The target is a hemerythrin-like domain-containing protein from Mortierellaceae.

Target sequence: MNNFHKAYYDHLVAIHNRLRYELRHCLHTLPNCSQQSSLRSTLHKVLQFSSHLQGHHDLEEAIIFPAFAKVTDISHWSHSHEELHSTLDKVRMLARDGLDQKVEDFTENKSKLVEELQNLSDIVLPHLTDEEVLSHPSETIKLWPTEKDMRRAFPWM

Starting minibinder sequence: MSKVEQGQLVVKKLAEESPGMTDAEVEAERAKLQRLVAQAEGEVAAMPESDDDYMLFKGDVEFLKLQAIFVIYKVVTARNN

Predicted structure:
């Protein structure tokens, strides 16, 4: 079934699963980097993940959140986004700084970056799930009873 | 060059060059981007879900769709101001 309620949800889940994969991959690989090339490769993946997360959140704040806010309370989504900004900035700063450092000189900051990625994960992963719960077709049909209603709320999508 | 990569180039062109484009040129790039997204979606549909790369490629295509949506949103809203 290619109903818009389902299509919207499937797109959101696919984006979220890619973000989950990227974050978990960074958390798995970064602590185990013992060579310069693997450190540089992993730091680039951290920066790529950070860019993907930011871009997804920017679209949500510009397009998605305003549409949901008209029909239900989503203030907790906005608070989750606000909560993660400082941690994401720290992640980017540490990763960028690490690109200019030798692997043996990055040991302490690598531990800090792992800690910040874990802090980010603790905020982001529950937030992604929370968005998916309200975005499920069984819930969005309550907000927009027909496919036409939902398409009108999301004209960009 | 893959359909995803081609689509990303159109996204970049719209992001960087749209202030100097006519409405017809913007619409031509939007239509091109829509076609590339559809082609990339067709490539996902042709992959067995058991393929080791399926989930990552599907994710790449869905990210292209997000980028396409957001760049068109930004271009249209900037031109309506």
């Amino acid at each position: 079934m290619n109903n818009f309620h389902k299509a919207y949800y499937d797109h959101l889940v696919a984006i979220h699963n890619r973000l989950r994969y990227e974050l978990r991959h960074c958390l798995h690989t970064l602590p185990n980097c013992s060579q310069q090339s693997s450190l540089r490769s992993t730091l680039h993946k951290v920066l790529q993940f950070s860019s993907h997360l930011q871009g997804h959140h920017d679209l949500e704040e510009a397009i998605i959140f305003p549409a949901f806010a008209k029909v239900t309370d989503i203030s907790h989504w906005s608070h989750s986004h606000e909560e993660l900004h400082s941690t994401l900035d720290k992640v980017r700063m540490l990763a960028r700084d690490g690109l200019d450092q030798k692997v043996e000189d990055f040991t302490e900051n690598k531990s800090k970056l792992v800690e910040e990625l874990q802090n980010l994960s603790d905020i982001v992963l529950p937030h992604l799930t929370d968005e998916e719960v309200l975005s499920h077709p069984s819930e969005t049909i309550k907000l927009w009873p027909t496919e036409k209603d939902m398409r009108r709320a999301f004209p960009w999508m | 060059m893959s359909k995803v990569e081609q689509g990303q180039l159109v996204v970049k062109k719209l992001a960087e060059e749209s202030p100097g484009m006519t409405d017809a040129e913007v619409e031509a790039e939007r239509a091109k981007l829509q076609r590339l997204v559809a082609q990339a979606e067709g490539e996902v549909a042709a992959m067995p879900e058991s393929d080791d790369d399926y989930m990552l490629f599907k994710g790449d295509v869905e990210f292209l769709k997000l980028q396409a949506i957001f760049v068109i949103y930004k271009v249209v809203t900037a031109r309506n101001n």

The structures and binding effects described here are all computed predictions, not experimental measurements.

Problem: What happens on changing the starting binder's phenylalanine 70 to lysine?

Solution: The modelled interaction gets much weaker. Phe70, on the binder's third helix, rests against target Asp58, Leu59 and Ala62. The mutant cannot be placed reliably on the target, so a poor match between its charge and this partly nonpolar patch is only an inference. The starting design remains the current lead.

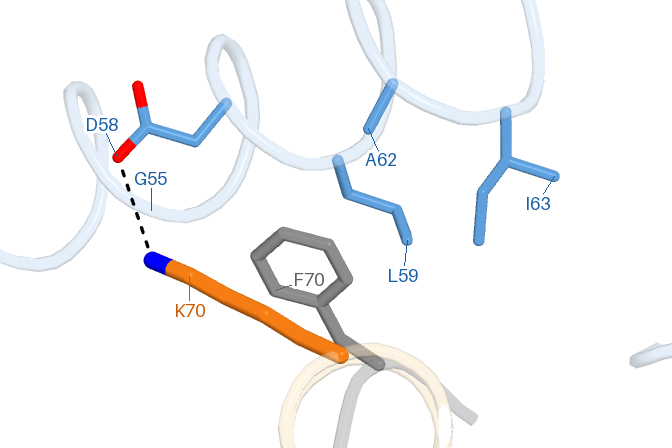
Phenylalanine 70 to lysine, with the old side chain gray, the new one orange and target residues, including Asp58, Leu59 and Ala62, blue. Throughout, dashed lines are the polar contacts of just the one model drawn; the text follows the consensus of the predictions, so the two can differ.

Problem: How does the binder respond to changing glutamate 62 to tyrosine?

Solution: This edit is predicted to destabilize the complex greatly and is dropped. Binder Glu62 hydrogen bonds to target His11 and lies against Ala14 and Ile15. A large ring may not fit there, though the mutant gives no trustworthy structure to check.

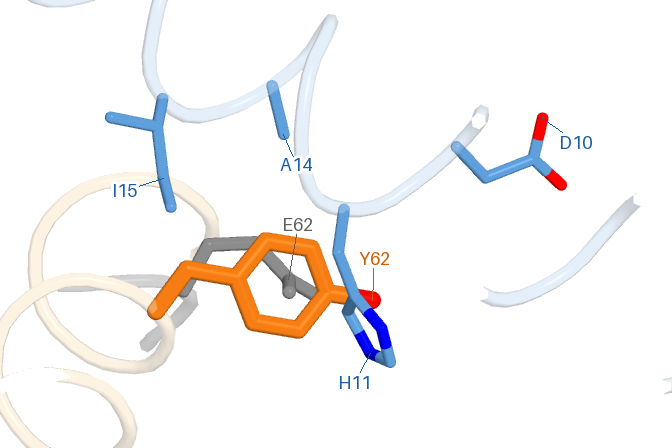
Glutamate 62 to tyrosine, beside target His11, Ala14 and Ile15.

Problem: What comes of changing the binder's tyrosine 73 to phenylalanine?

Solution: Predicted stability is about the same, and the current lead keeps tyrosine. Either ring touches target Ile63 and the loop residue Trp156, suggesting that the hydroxyl adds little.

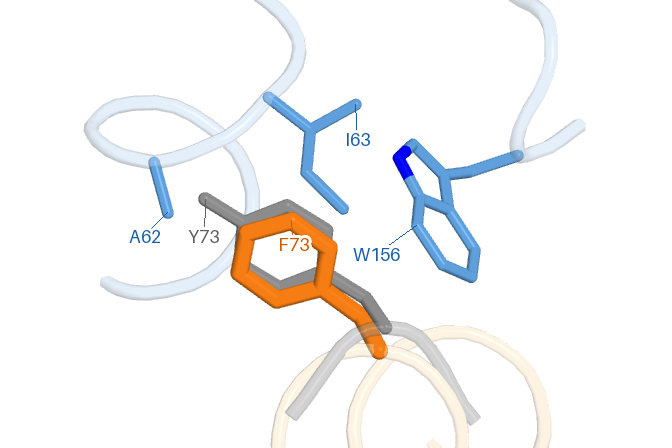
Tyrosine 73 to phenylalanine, with target Ala62, Ile63 and Trp156.

Problem: What about leucine 66 to aspartate, on the same binder helix?

Solution: The modelled interaction gets much stronger, and this mutant becomes the current lead. Leu66 sits against target Ile15, His56 and Leu59. Aspartate still touches Ile15 and Leu59 while adding hydrogen bonds to target His11 and His56. Taking a carboxylate out of water is usually costly, but these histidines probably repay it with bonds that leucine cannot form.

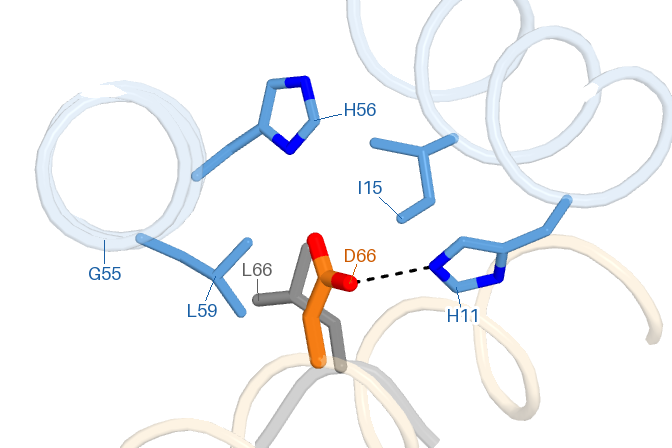
Leucine 66 to aspartate, among target His11, Ile15, His56 and Leu59.

Problem: With Asp66 in place, what does changing the binder's tyrosine 73 to aspartate do?

Solution: It is predicted to destabilize the complex severely, so tyrosine stays. In the current lead, the ring meets target Ala62, Ile63 and Trp156. Aspartate loses Ala62 and keeps the others, even hydrogen bonding to Trp156. That bond apparently cannot make up for replacing a broad ring with a charge on a nonpolar surface.

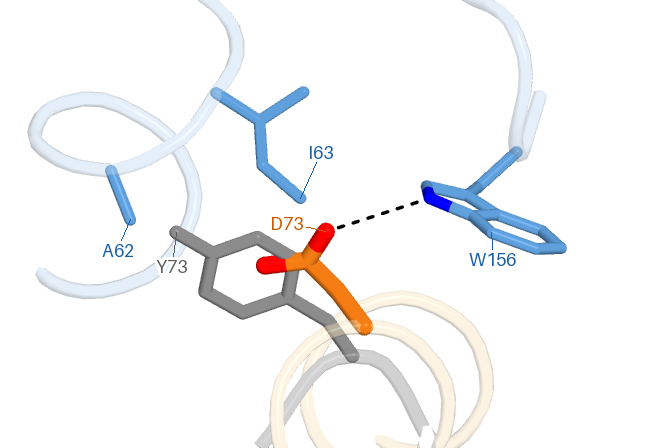
Tyrosine 73 to aspartate, near target Ala62, Ile63 and Trp156.

Problem: How does changing the binder's lysine 65 to serine play out?

Solution: The modelled interaction gets weaker, and the edit is set aside. Both side chains only graze target His11, so the contacts do not explain the loss. Serine's lower tendency to form helices is one possible cause.

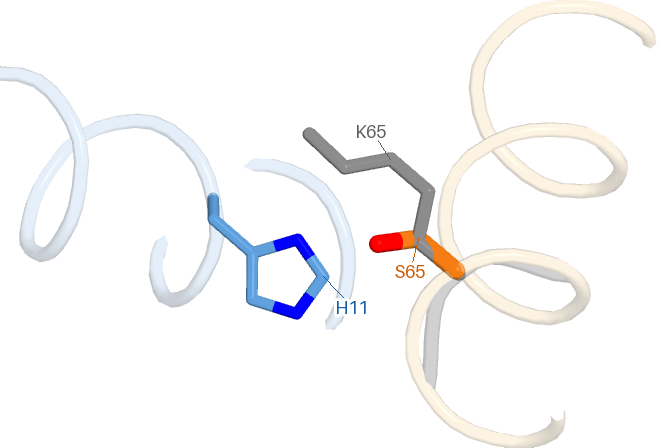
Lysine 65 to serine, next to target His11.

Problem: What follows from changing the binder's aspartate 60 to alanine?

Solution: The modelled interaction is essentially unchanged, and Asp60 stays. Its salt bridge with target Arg18 gives way to a faint touch from alanine. Nearby, binder Leu56 loses its packing against Arg18, while binder Met55 reaches target Tyr21. The salt bridge seems dispensable, or else the new contact offsets its loss.

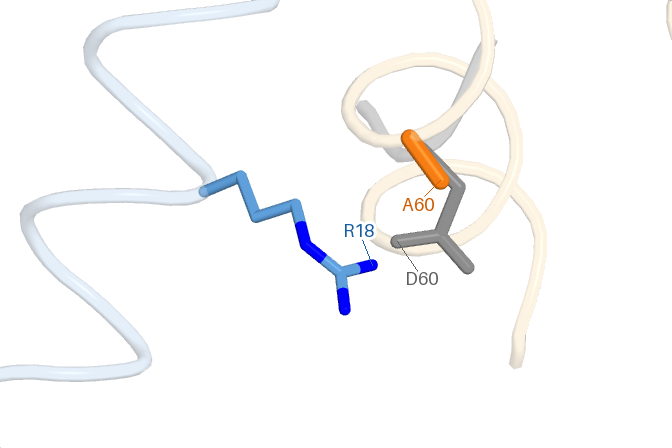
Aspartate 60 to alanine, beside target Arg18.

Problem: How does the binder fare with phenylalanine 70 to asparagine?

Solution: The edit is predicted to destabilize the complex and is not kept. Asparagine retains contact with target Leu59 but loses Asp58 and Ala62. A short polar side chain probably covers too little of this helix surface.

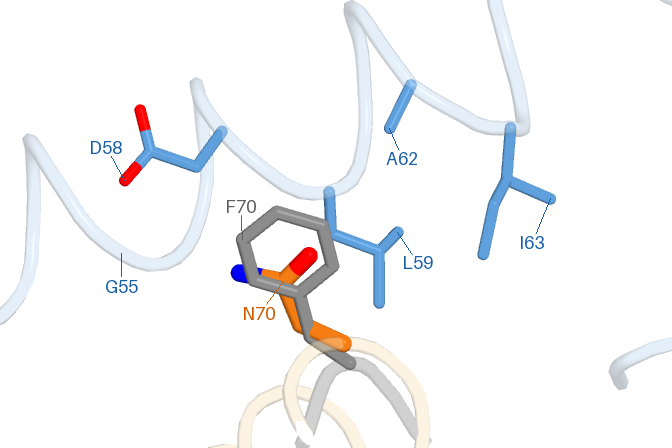
Phenylalanine 70 to asparagine, with target Asp58, Leu59 and Ala62.

Problem: What about phenylalanine 70 to leucine at that binder position?

Solution: Predicted stability holds about level, and the current lead stands. Leucine lies against target Asp58 and Leu59, giving up only Ala62. Nonpolar bulk appears to be enough here, with or without an aromatic ring.

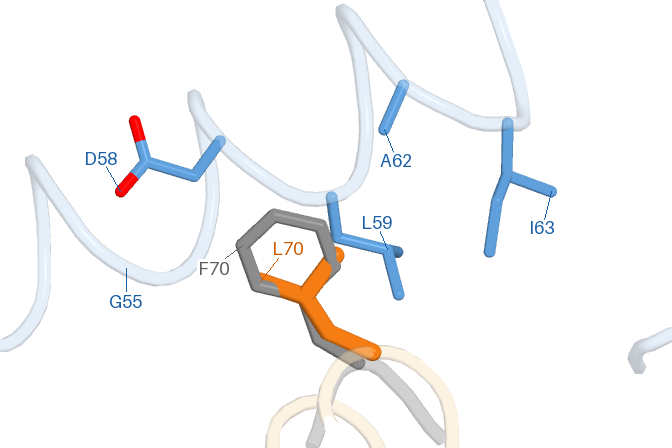
Phenylalanine 70 to leucine, near target Asp58, Leu59 and Ala62.

Problem: What is the effect of changing the binder's glutamate 62 to methionine?

Solution: The modelled interaction stays much as it was, and the edit is not carried forward. Methionine touches target His11, Ala14 and Ile15, as glutamate does, but lacks the hydrogen bond to His11. Binder Lys65 also settles against that histidine. The glutamate's bond therefore seems to bring little net benefit.

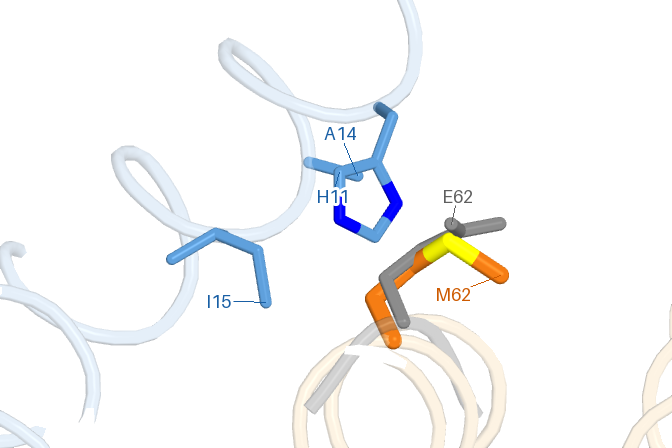
Glutamate 62 to methionine, with target His11, Ala14 and Ile15.

Problem: What happens on changing the binder's aspartate 60 to tryptophan?

Solution: The modelled interaction gets weaker, so aspartate is retained. Tryptophan trades the salt bridge with target Arg18 for packing against Arg18 and His52. Since alanine gives up the same bridge without evident cost, the likelier trouble is the large ring in polar surroundings.

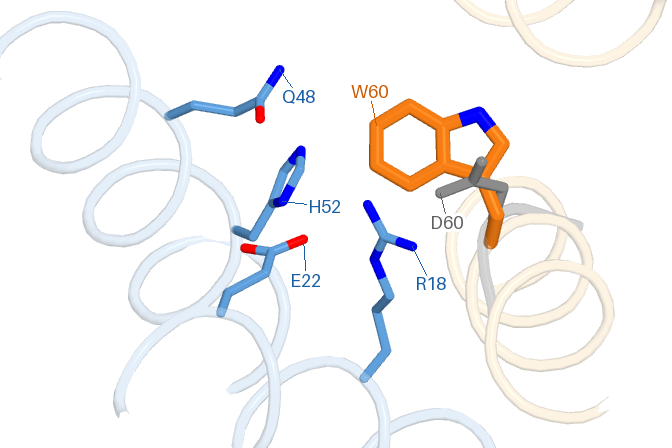
Aspartate 60 to tryptophan, among target Arg18, Glu22, Gln48 and His52.

Problem: How does the binder respond to phenylalanine 70 to arginine?

Solution: This edit is predicted to destabilize the complex and is discarded. Arginine forms a salt bridge with target Asp58, and binder Lys65 gains contact with target His11, but position 70 no longer touches target Leu59 or Ala62. Alongside lysine, asparagine and leucine, this suggests that nonpolar coverage matters more here than charge pairing.

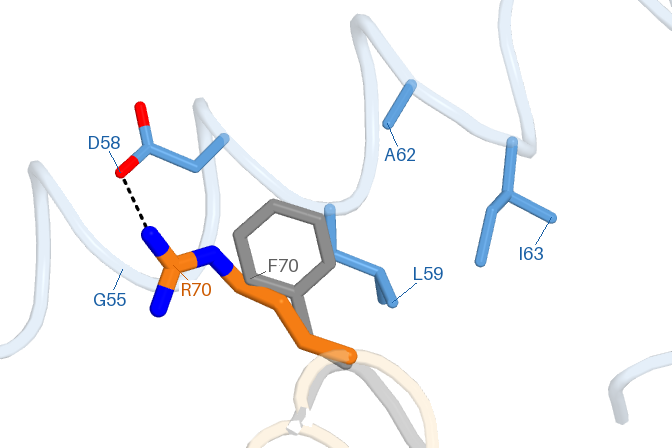
Phenylalanine 70 to arginine, beside target Asp58, Leu59 and Ala62.

Problem: What comes of changing the binder's phenylalanine 63 to isoleucine?

Solution: The edit is predicted to stabilize the complex and joins the current lead. Phenylalanine touches target Ile15, Arg18, Leu19 and His52, and isoleucine keeps all but Leu19. Binder Lys65 gains packing against target His11, while binder Leu56, Lys58 and Glu62 lose theirs against target Arg18, Ala14 and Ile15, respectively. These shifts do not readily explain the gain; perhaps the smaller side chain lets the helix seat more comfortably.

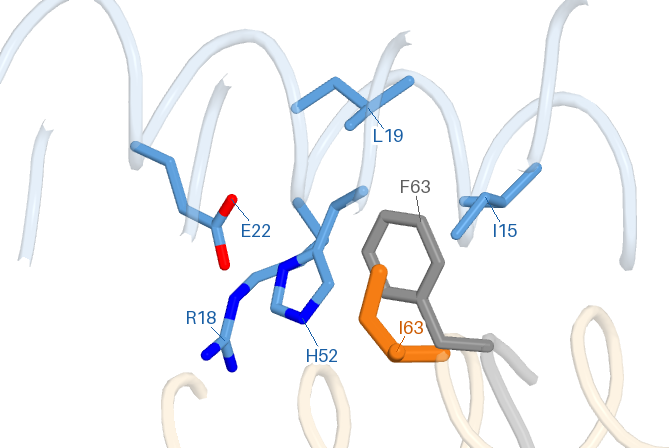
Phenylalanine 63 to isoleucine, among target Ile15, Arg18, Leu19 and His52.

Problem: From there, what does changing the binder's isoleucine 63 to asparagine do?

Solution: The modelled interaction is about as strong as before, and isoleucine stays. Asparagine keeps target Ile15 but leaves Arg18 and His52. Hydrogen bonds from the binder's Leu56 backbone to target Arg18 and from binder Asp66 to target His56 disappear, as does binder Lys65's contact with target His11. New packing by binder Met55, Leu56 and Lys58 against target Asn17, Arg18 and Ala14 may compensate.

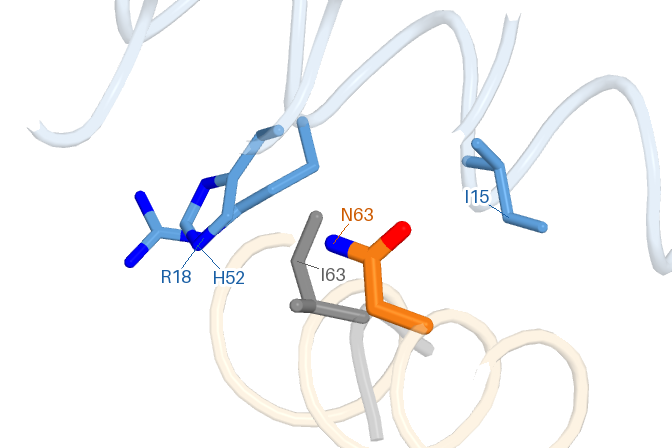
Isoleucine 63 to asparagine, with target Ile15, Arg18 and His52.

Problem: How does the binder fare with glutamate 62 to alanine?

Solution: The modelled interaction gets stronger, making this mutant the current lead. Alanine gives up the hydrogen bond to target His11, keeps Ala14 and adds Ile15. Farther along, binder Ile72 meets target Trp156, while binder Phe70 loses target Ala62. With methionine neutral and tyrosine very costly in earlier backgrounds, a small side chain seems to fit best.

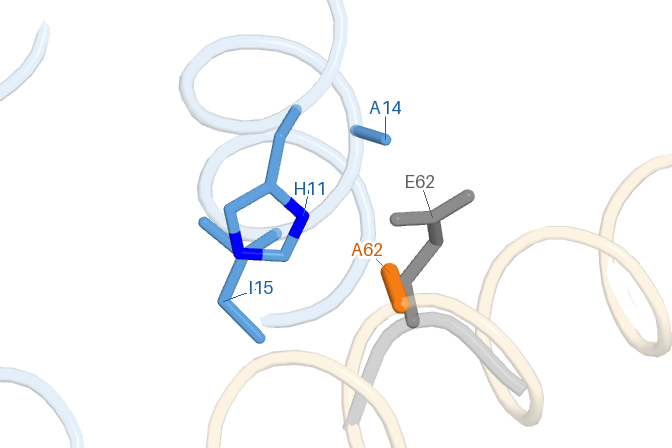
Glutamate 62 to alanine, near target His11, Ala14 and Ile15.

Problem: What follows from changing the binder's isoleucine 69 to lysine?

Solution: This is predicted to destabilize the complex sharply, and isoleucine is kept. Ile69 nestles against target Leu59 and Met157, whereas lysine reaches only Met157. Among wider shifts, binder Leu56 and Asp66 lose their hydrogen bonds to target Arg18 and His56, and binder Asp60 approaches the like-charged target Glu22. A charge at this greasy spot may disturb the whole helix's placement.

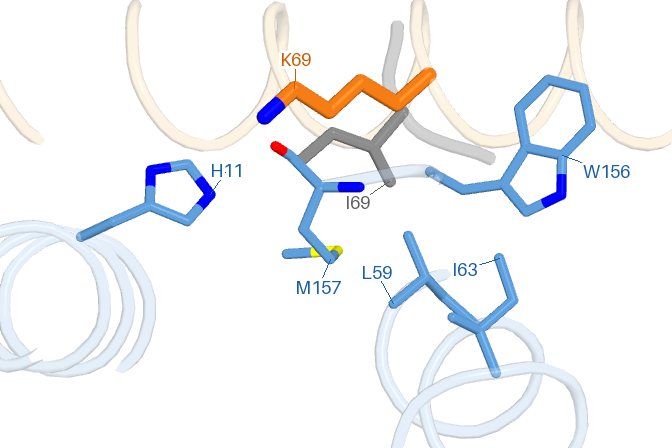
Isoleucine 69 to lysine, with target Leu59, Trp156 and Met157.

Problem: What is the effect of changing the binder's aspartate 60 to leucine?

Solution: The modelled interaction gets weaker, leaving the current lead in place. Leucine leans on target Arg18 without a salt bridge. Other contacts come and go, with binder Ile63 leaving target Ile15 and binder Ile69 replacing Ile72 against target Trp156. As with tryptophan, nonpolar bulk seems less welcome here than a small alanine.

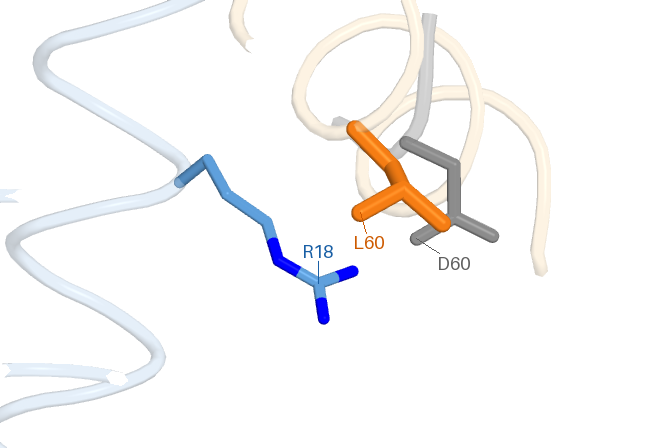
Aspartate 60 to leucine, next to target Arg18.

Problem: What happens on changing the binder's aspartate 66 to proline?

Solution: The edit is predicted to destabilize the complex greatly, so Asp66 remains. Proline merely touches target His11, losing the hydrogen bonds to His11 and His56 and the packing against Ile15 and His56. Contacts also shift at both ends of the interface. Lacking a backbone amide hydrogen, proline may distort the helix too.

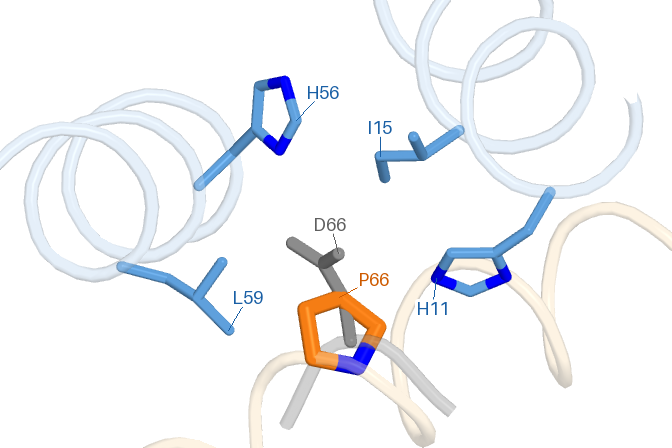
Aspartate 66 to proline, among target His11, Ile15, His56 and Leu59.

Problem: How does changing the binder's lysine 58 to tyrosine play out?

Solution: Predicted stability hardly moves, and lysine stays. Lys58 just brushes target Ala14, while tyrosine makes fuller contact with it, apparently to little benefit.

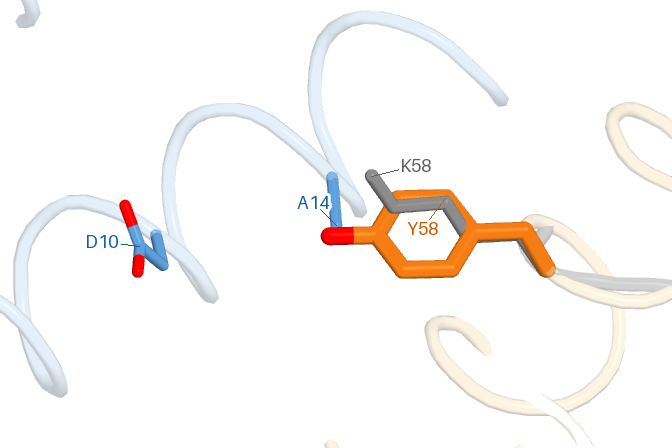
Lysine 58 to tyrosine, beside target Asp10 and Ala14.

The best design of the series combines leucine 66 to aspartate, phenylalanine 63 to isoleucine and glutamate 62 to alanine. Its modelled interaction is much stronger than the starting binder's, and its interface is predicted with confidence.

Final sequence: MSKVEQGQLVVKKLAEESPGMTDAEVEAERAKLQRLVAQAEGEVAAMPESDDDYMLFKGDVAILKDQAIFVIYKVVTARNN

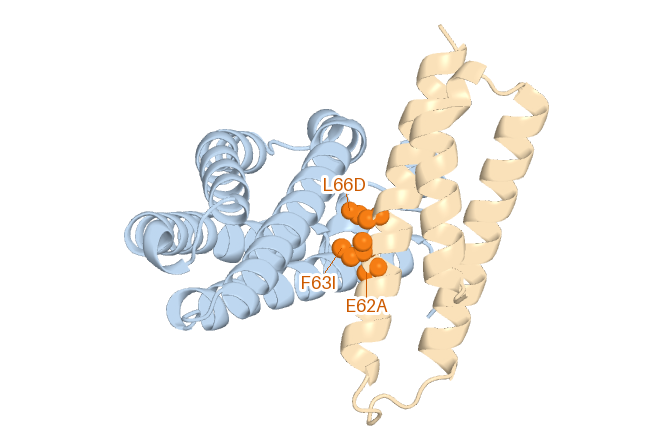
The whole final complex, with the target pale blue, the binder pale orange and side chains that differ from the start as orange spheres.

Against this target, the predictions favor a binder whose third helix places a polar anchor among mostly nonpolar contacts. That anchor is binder Asp66, hydrogen bonded to target His11 and His56, where leucine and proline both fare far worse. Near target Ile15, they favor modest size: alanine at binder position 62 and isoleucine at 63, where asparagine does about as well. Aromatic rings are disfavored at both.

Toward target Leu59, Ile63, Trp156 and Met157, the predictions favor hydrophobic cover, with isoleucine at binder position 69, phenylalanine or leucine at 70, and tyrosine or phenylalanine at 73. Every charged replacement tried at these positions weakens the modelled interaction, even when it adds a salt bridge or hydrogen bond. Elsewhere on the binder, the predictions prefer lysine to serine at 65, and aspartate or alanine to a bulky nonpolar side chain at 60.